# Mutating a nanobody against a DUF370 domain-containing protein

The site on this DUF370 domain-containing protein from Candidatus Fermentithermobacillaceae bacterium poses a problem of mixed chemistry. A binder must cover nonpolar and aromatic target side chains (V19, L36, Y39, F45, L58) while accommodating acidic E35 and the charged stretch R60, D61, K62.

Target sequence: MAPWIPLDSGHVIHEGDIVAVIDWTQGKASRANRELVSYARAHGFLIEEGNDPKSLVLTRDKVFLLRASTRSIRKKMDRT

Starting nanobody: EVQLVESGGGLVQAGGSLRLSCVASGIDVSDAFLAWYRQPPGNERDWVATILLELKLYADSVKGRFTVSRDNAKNTLYLQMNSLEPEDTATYYCWDMVNKIWGQGTLVTVSS

Predicted structure:
Amino acid sequence: MAPWIPLDSGHVIHEGDIVAVIDWTQGKASRANRELVSYARAHGFLIEEGNDPKSLVLTRDKVFLLRASTRSIRKKMDRT
Amino acid sequence: EVQLVESGGGLVQAGGSLRLSCVASGIDVSDAFLAWYRQPPGNERDWVATILLELKLYADSVKGRFTVSRDNAKNTLYLQMNSLEPEDTATYYCWDMVNKIWGQGTLVTVSS
């Protein structure tokens, strides 16, 4: 049983490691969420999937900016 | 070397409160990326709360009951747990996301 979500980038997200799934629009992101992304980038645990991401996924040890919408990600998590 | 040491666990009745501490060394808690996890008996480790700067996130199961905070002078992360339920029974761990270090855990038992 592989409760993971494959990404277009070739990375995988283990569903059990997901902490938060947050809507992301670069111009509308809250200060706190922008600081999270800046911190993750500075410390080397940010994974960015192309340009124009639609979701921010925080896991136990990485932060992902994904092209998939939060709705799409939550749907994949429900399929366990 | 980074170390995290949890304390404050114990036996408490349902509806009670408990505050857990995670004392850090080798890092500065003021800007660390820290979290609380818990492992119920016979289960996997579950996320509880995360803190980074002013960002605080909580699992749905603990929202409104648990509060994460820190005391920079004591280099300590706290988890205030109110309105405890038997389902909160677990070993609670502090996690440092950057250094990938777990503490040794502190046991919380909530009796009905």

All structures here are computed, and every statement about binding comes from a prediction of the interface, not from an experiment. Numbering is sequential along each chain, with no antibody scheme applied. Mutations are always in the binder, and each mutant is compared with the reference, the best design up to that point.

## M97I

With M97I in CDR3, the nanobody is expected to be a much weaker binder. The methionine lies against target F45, L58, R60, D61 and K62, whereas the mutant yields no reliable model of the complex. A shorter, branched side chain may fit poorly in this background.

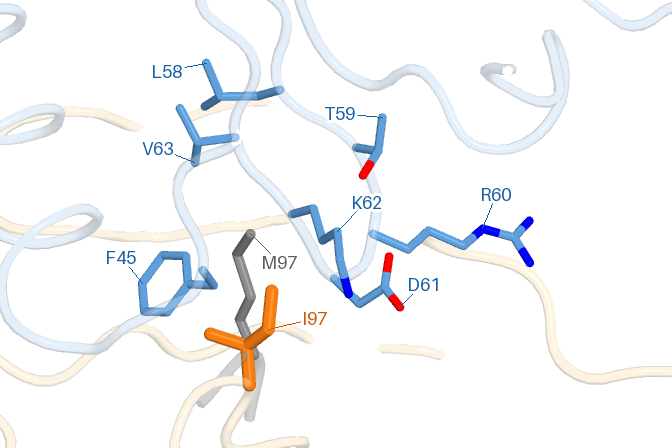
M97I near target F45, L58 and R60 to K62, with the old side chain gray, the new one orange and target residues blue. These views use one predicted model apiece and draw its polar contacts as dashes; only those that persist from model to model count as bonds in the text.

## T50N

T50N in CDR2 is expected to leave binding essentially unchanged. Threonine grazes target V19, and asparagine grazes V19 and L58. Neither small polar residue engages these hydrophobic groups closely, and the starting design remains the reference.

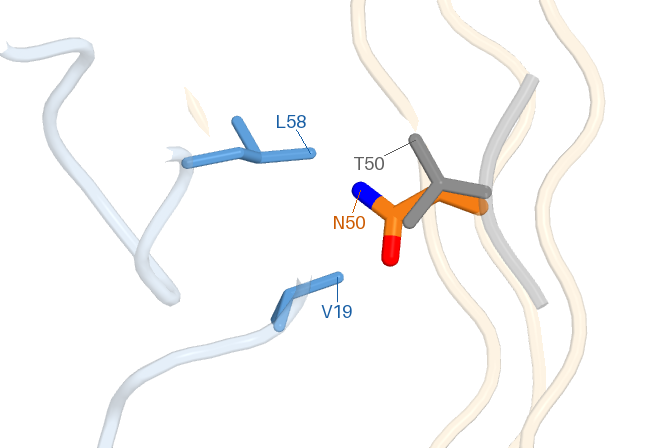
T50N beside target V19 and L58.

## D31T, F33L and L53K

Together, D31T, F33L and L53K give what is expected to be a stronger binder, which becomes the reference. In CDR1, leucine keeps the phenylalanine's contacts with target L36, Y39 and F45 but not L58. The backbone hydrogen bond to target Y39 shifts from binder position 31 to 33. In CDR2, K53 places a positive charge near target E35, though contact remains marginal. Binder V98 gains target H43, and binder W102 leaves target R60. No single mutation can be credited.

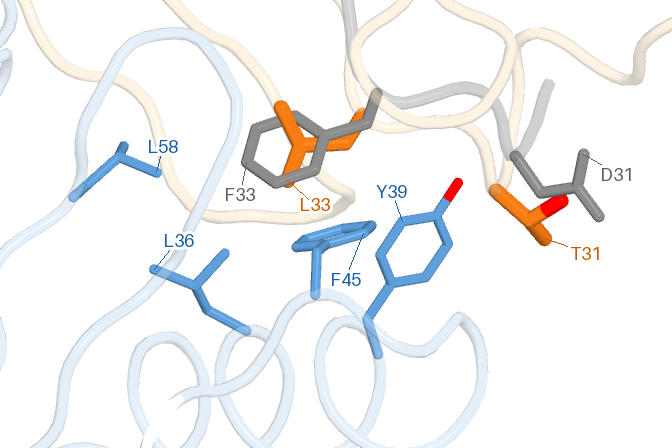
F33L and D31T with target L36, Y39, F45 and L58.

## L33V

The L33V mutant is expected to be a far weaker binder. Leucine rests on target L36, Y39 and F45, and with valine no dependable complex emerges. Valine is also hydrophobic, but it is shorter and branches nearer the backbone, so it probably cannot fill the same space.

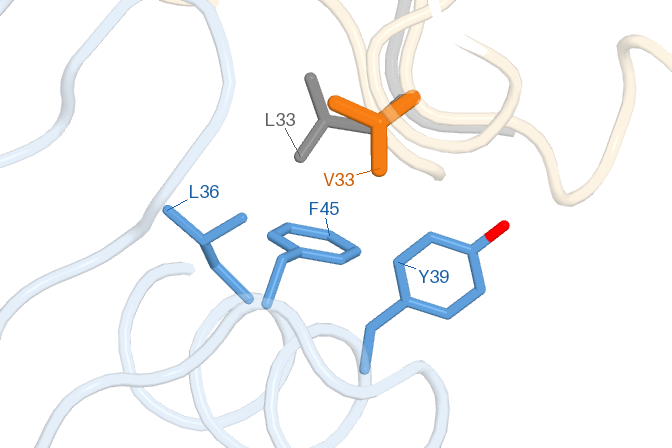
L33V with target L36, Y39 and F45.

## M97I on the updated reference

In this background, M97I is expected to make a stronger binder, and it is carried forward. Isoleucine retains target F45, R60 and D61 while giving up L58 and K62. Binder W102 returns to target R60, and binder L33 loses target L36. The same mutation was very unfavorable in the starting design, so its effect depends on the changes at binder positions 31, 33 and 53. Position 33 is a plausible link, since it shares target F45 with position 97.

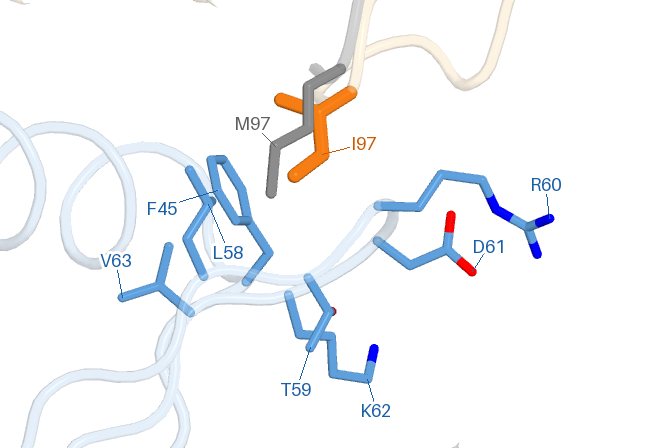
M97I with target F45, L58 and R60 to K62.

## L33G

L33G is expected to produce a much weaker binder. The reference leucine lies against target Y39 and hydrogen-bonds to it through the backbone, but the glycine mutant cannot be placed reliably. Glycine still has those backbone groups, so the likely causes are the missing side chain and a more flexible loop.

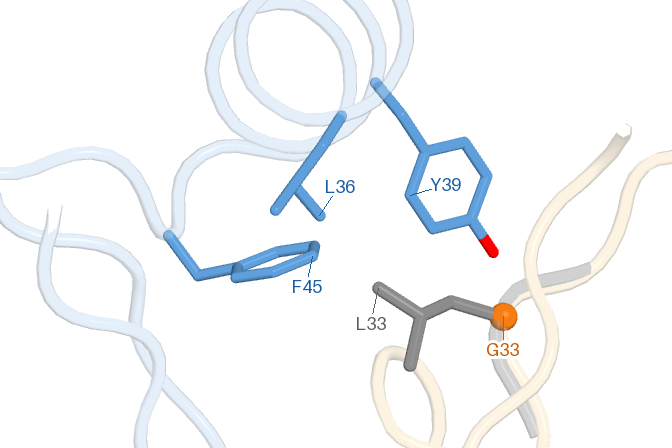
L33G with target L36, Y39 and F45.

## T31N, L55I and I97V

Combining T31N, L55I and I97V gives what is expected to be a far weaker binder, with no trustworthy model of the complex. In the reference, binder T31 only brushes target Y39, L55 covers target A32 and L36, and I97 meets target F45, R60 and D61. Reshaping or shortening the two hydrophobic side chains may spoil their fit, but the effects cannot be separated.

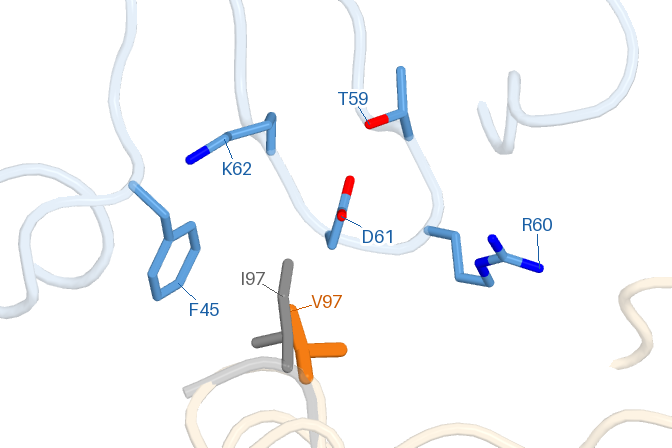
I97V with target F45 and T59 to K62.

## K100Y

K100Y in CDR3 is expected to make a much weaker binder. Lysine and tyrosine both make only glancing contact with target D61, so the contacts do not explain the drop. Losing a flexible, positive side chain near that acid is one possible cause.

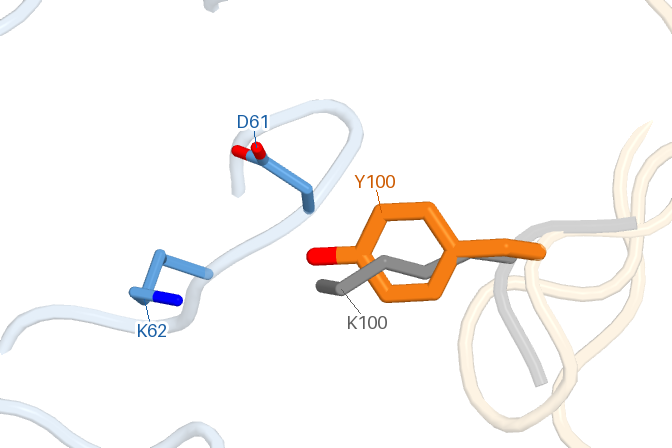
K100Y beside target D61 and K62.

## L52F

L52F in CDR2 yields a design expected to be a stronger binder, and it becomes the reference. Phenylalanine keeps the leucine's contacts with target L36 and Y39 and extends to E35. Binder L33 regains target L36 as binder L55 draws away from it. The broad ring probably covers this helical face more fully.

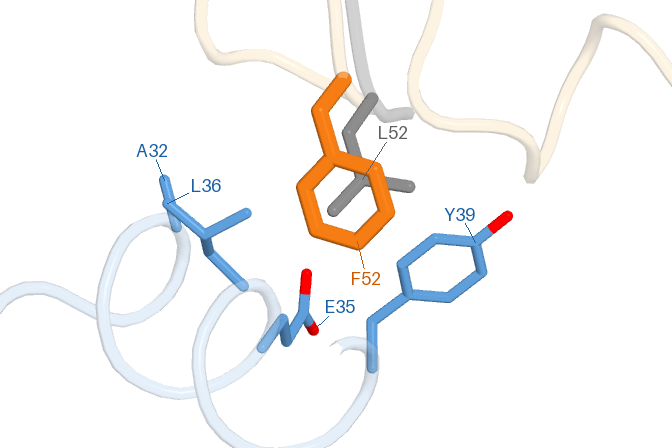
L52F with target A32, E35, L36 and Y39.

## T31I, W95Y and K100R

The mutant carrying T31I, W95Y and K100R is expected to be a much weaker binder. In CDR3, tyrosine still lies against target R60 but lacks the tryptophan's hydrogen bond to its backbone. Binder R100 trades a hydrogen bond to the target D61 backbone for a salt bridge with that residue, while approaching the like-charged target K62. Position 31 stays peripheral. Binder I97 loses target F45 and R60, and binder L33 gains F45 but loses its hydrogen bond to target Y39. A loosened hold around R60 may outweigh the new salt bridge.

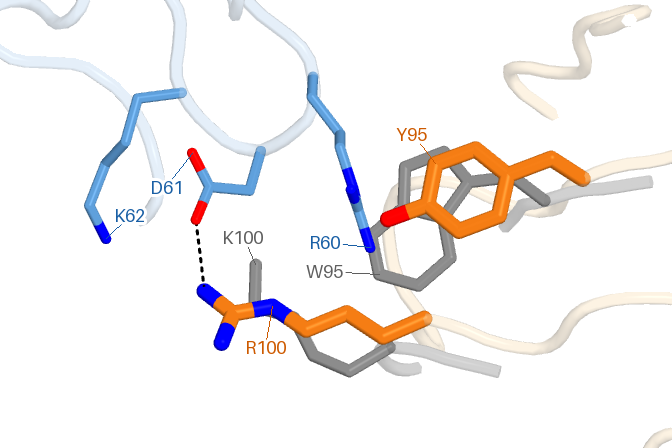
W95Y and K100R with target R60, D61 and K62.

## D28S

After D28S in CDR1, the nanobody is expected to be about as strong a binder as the reference, which is retained. Neither side chain has a persistent contact with the target, so this charge seems to matter little.

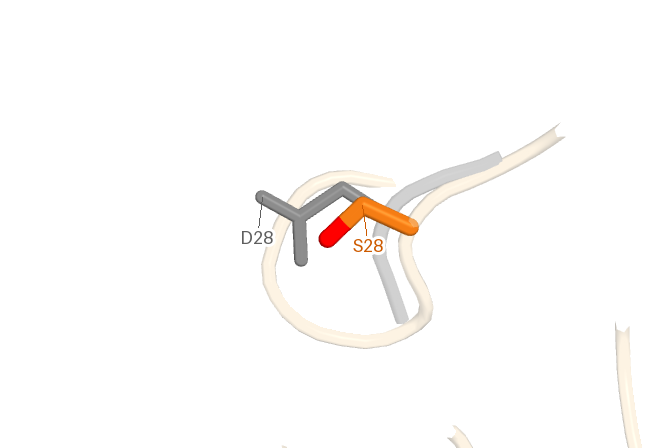
D28S, with no target residue close enough to be drawn.

## F52Y, L55F and I97V

With F52Y, L55F and I97V, the expectation is a far weaker binder. Tyrosine keeps the same target partners as phenylalanine, and binder F55 adds closer contact with target I22, A32 and L36. Valine, however, loses target R60, and binder L33 gains target F45 at the cost of its hydrogen bond to Y39. Both mutants containing I97V fare badly, which casts suspicion on the shorter side chain without isolating it.

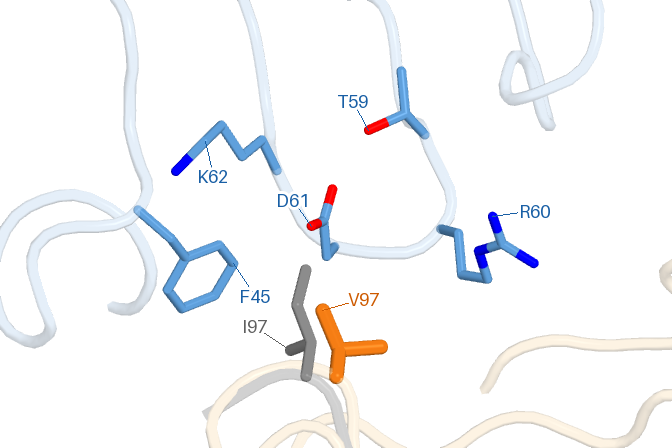
I97V with target F45 and T59 to K62.

## F52L, I97W and V98R

F52L, I97W and V98R together are expected to give a much weaker binder. Tryptophan spreads over target F45 and L58 through K62. Arginine hydrogen-bonds to target H43 but abandons the valine's contacts with Y39 and F45. Leucine at position 52 loses target E35 and undoes a favorable mutation. The wider reach at position 97 does not rescue the combination, perhaps because the bulky residues crowd CDR3.

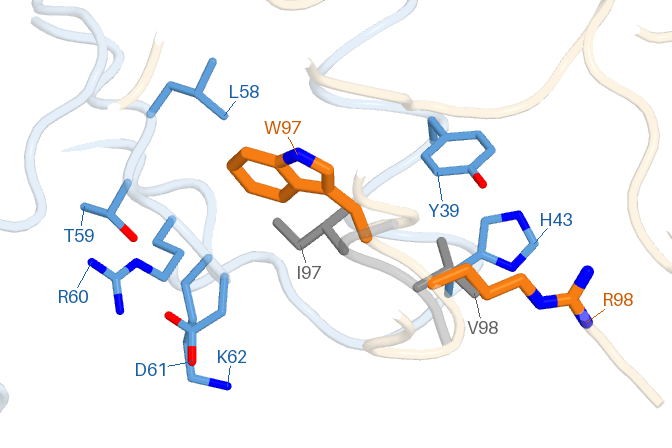
I97W and V98R with target Y39, H43 and L58 to K62.

## T31V

T31V is expected to make neither a stronger nor a weaker binder, and it is not kept. Both residues merely skim target Y39, so exchanging a hydroxyl for a methyl group appears to matter little.

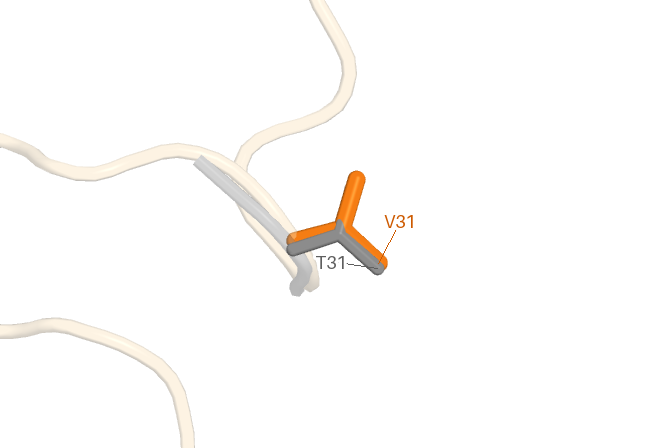
T31V, with no target residue near enough to be shown.

## T31R, K56I and V98A

The combination of T31R, K56I and V98A is expected to be a stronger binder and replaces the reference. Binder R31 remains marginal to target Y39, and position 56 in CDR2 has no lasting contact before or after. Alanine keeps target Y39 and H43 but releases F45. Binder E54 gains target A32 and binder I97 gains target K62, while binder L33 loses its hydrogen bond to Y39. A smaller residue at position 98 may let the loops settle differently, although the other mutations could contribute.

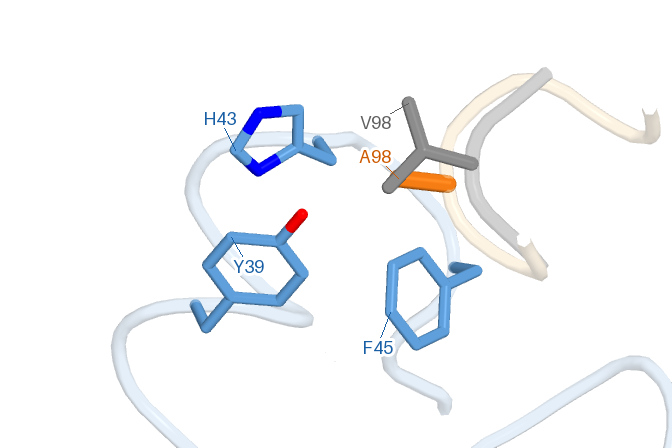
V98A with target Y39, H43 and F45.

## K100R

On its own, K100R is expected to give a binder of similar strength, so lysine stays. Arginine loses the hydrogen bond to the target D61 backbone and sits near positive target K62, with little apparent cost. This suggests that W95Y, more than K100R, drove the earlier triple mutant's decline, though the backgrounds differ.

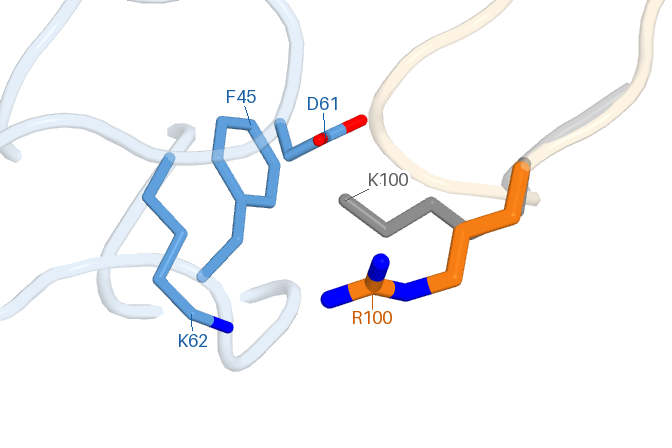
K100R with target F45, D61 and K62.

## K53L, I97L and A98M

Introducing K53L, I97L and A98M gives what is expected to be a weaker binder. In the reference, binder K53 forms a salt bridge with target E35, where leucine offers only nonpolar contact. Binder L97 loses target K62, and M98 reaches target F45. The lost ion pair is a plausible cause, but the CDR3 changes may share responsibility.

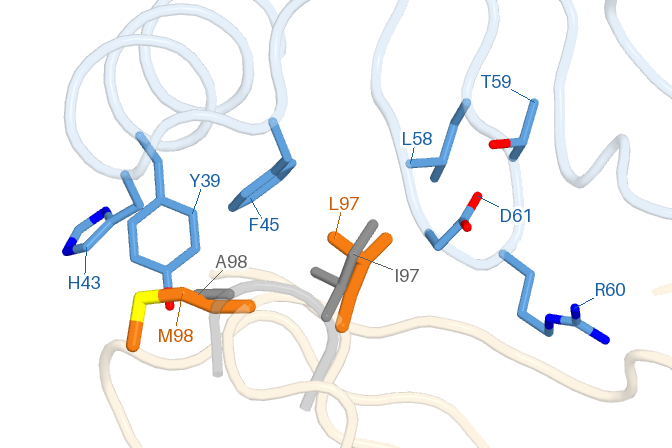
I97L and A98M with target Y39, H43, F45 and L58 to D61.

## A32L, T50F and I97K

A32L, T50F and I97K make a mutant expected to be a far weaker binder. Binder L32 meets target Y39 more closely, F50 presses on target V19 and R60, and K97 forms a salt bridge and a hydrogen bond with target D61. Binder D46 also pairs with target R60. Yet that arginine loses binder Y37 and position 97, and binder L33 loses target L36. The new interactions seem to displace a better-fitting arrangement.

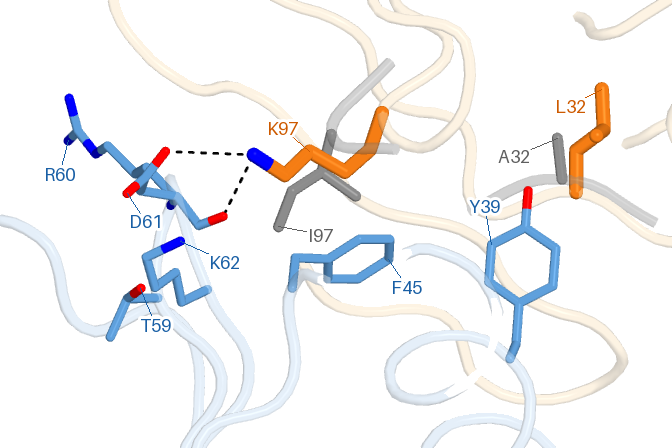
I97K and A32L with target Y39, F45 and T59 to K62.

## A32T, L33P and W95G

With A32T, L33P and W95G, the design is expected to be a much weaker binder. Binder T32 stays marginal, and proline preserves contact with target L36 and Y39. Glycine loses both the tryptophan's contact with target R60 and its hydrogen bond. Binder I97 also loses target R60 and K62, and binder A98 loses target Y39. Removing the indole probably undermines CDR3, though proline may also strain CDR1.

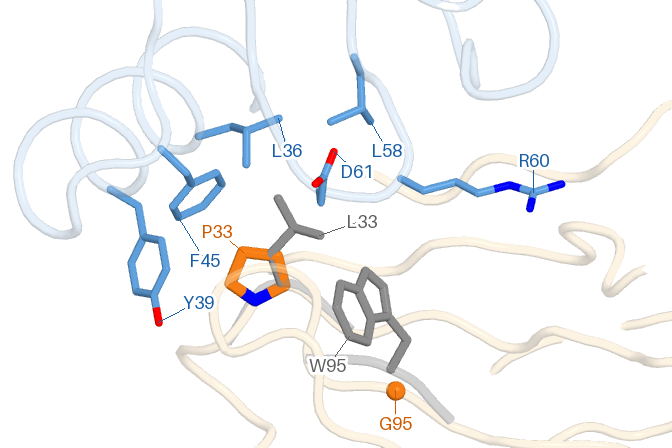
L33P and W95G with target L36, Y39, F45, L58, R60 and D61.

## The final design

The best design is the reference established by T31R, K56I and V98A. It differs from the start by D31R, F33L, L52F, L53K, K56I, M97I and V98A. Its interface is modelled with confidence, and it is expected to be a much stronger binder than the starting nanobody.

Final sequence: EVQLVESGGGLVQAGGSLRLSCVASGIDVSRALLAWYRQPPGNERDWVATIFKELILYADSVKGRFTVSRDNAKNTLYLQMNSLEPEDTATYYCWDIANKIWGQGTLVTVSS

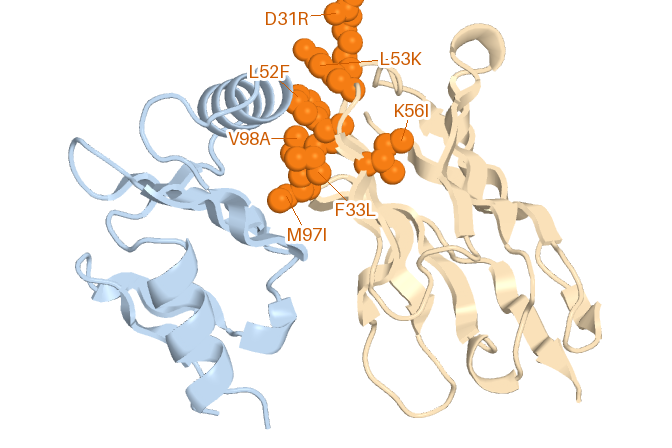
The final complex, with the target pale blue, the binder pale orange and side chains that differ from the start as orange spheres.

## What the target wants from a binder

On the target helix bearing E35, L36 and Y39, the predictions favor substantial hydrophobic side chains: leucine at binder position 33 and phenylalanine at 52. A lysine at 53 complements target E35, although its contribution is not isolated.

Around target R60, they favor tryptophan at binder position 95, which supplies both an aromatic surface and a hydrogen bond to the target backbone, supported by framework Y37 and W102. Binder I97 spans target F45 and R60 to K62, but its advantage over methionine appears only after the changes at 31, 33 and 53. Small nonpolar residues suit position 98, and either lysine or arginine suits position 100. Binder positions 28, 31 and 50 tolerate modest changes.

The predictions disfavor valine or glycine at binder position 33 and tyrosine at 100. With less certainty, because these mutations occur only in combinations, they also disfavor replacing W95, placing valine, leucine, tryptophan or lysine at 97, and placing long side chains at 98. Added bulk or new salt bridges are not predicted to help when they come at the expense of the existing fit around target Y39 and R60.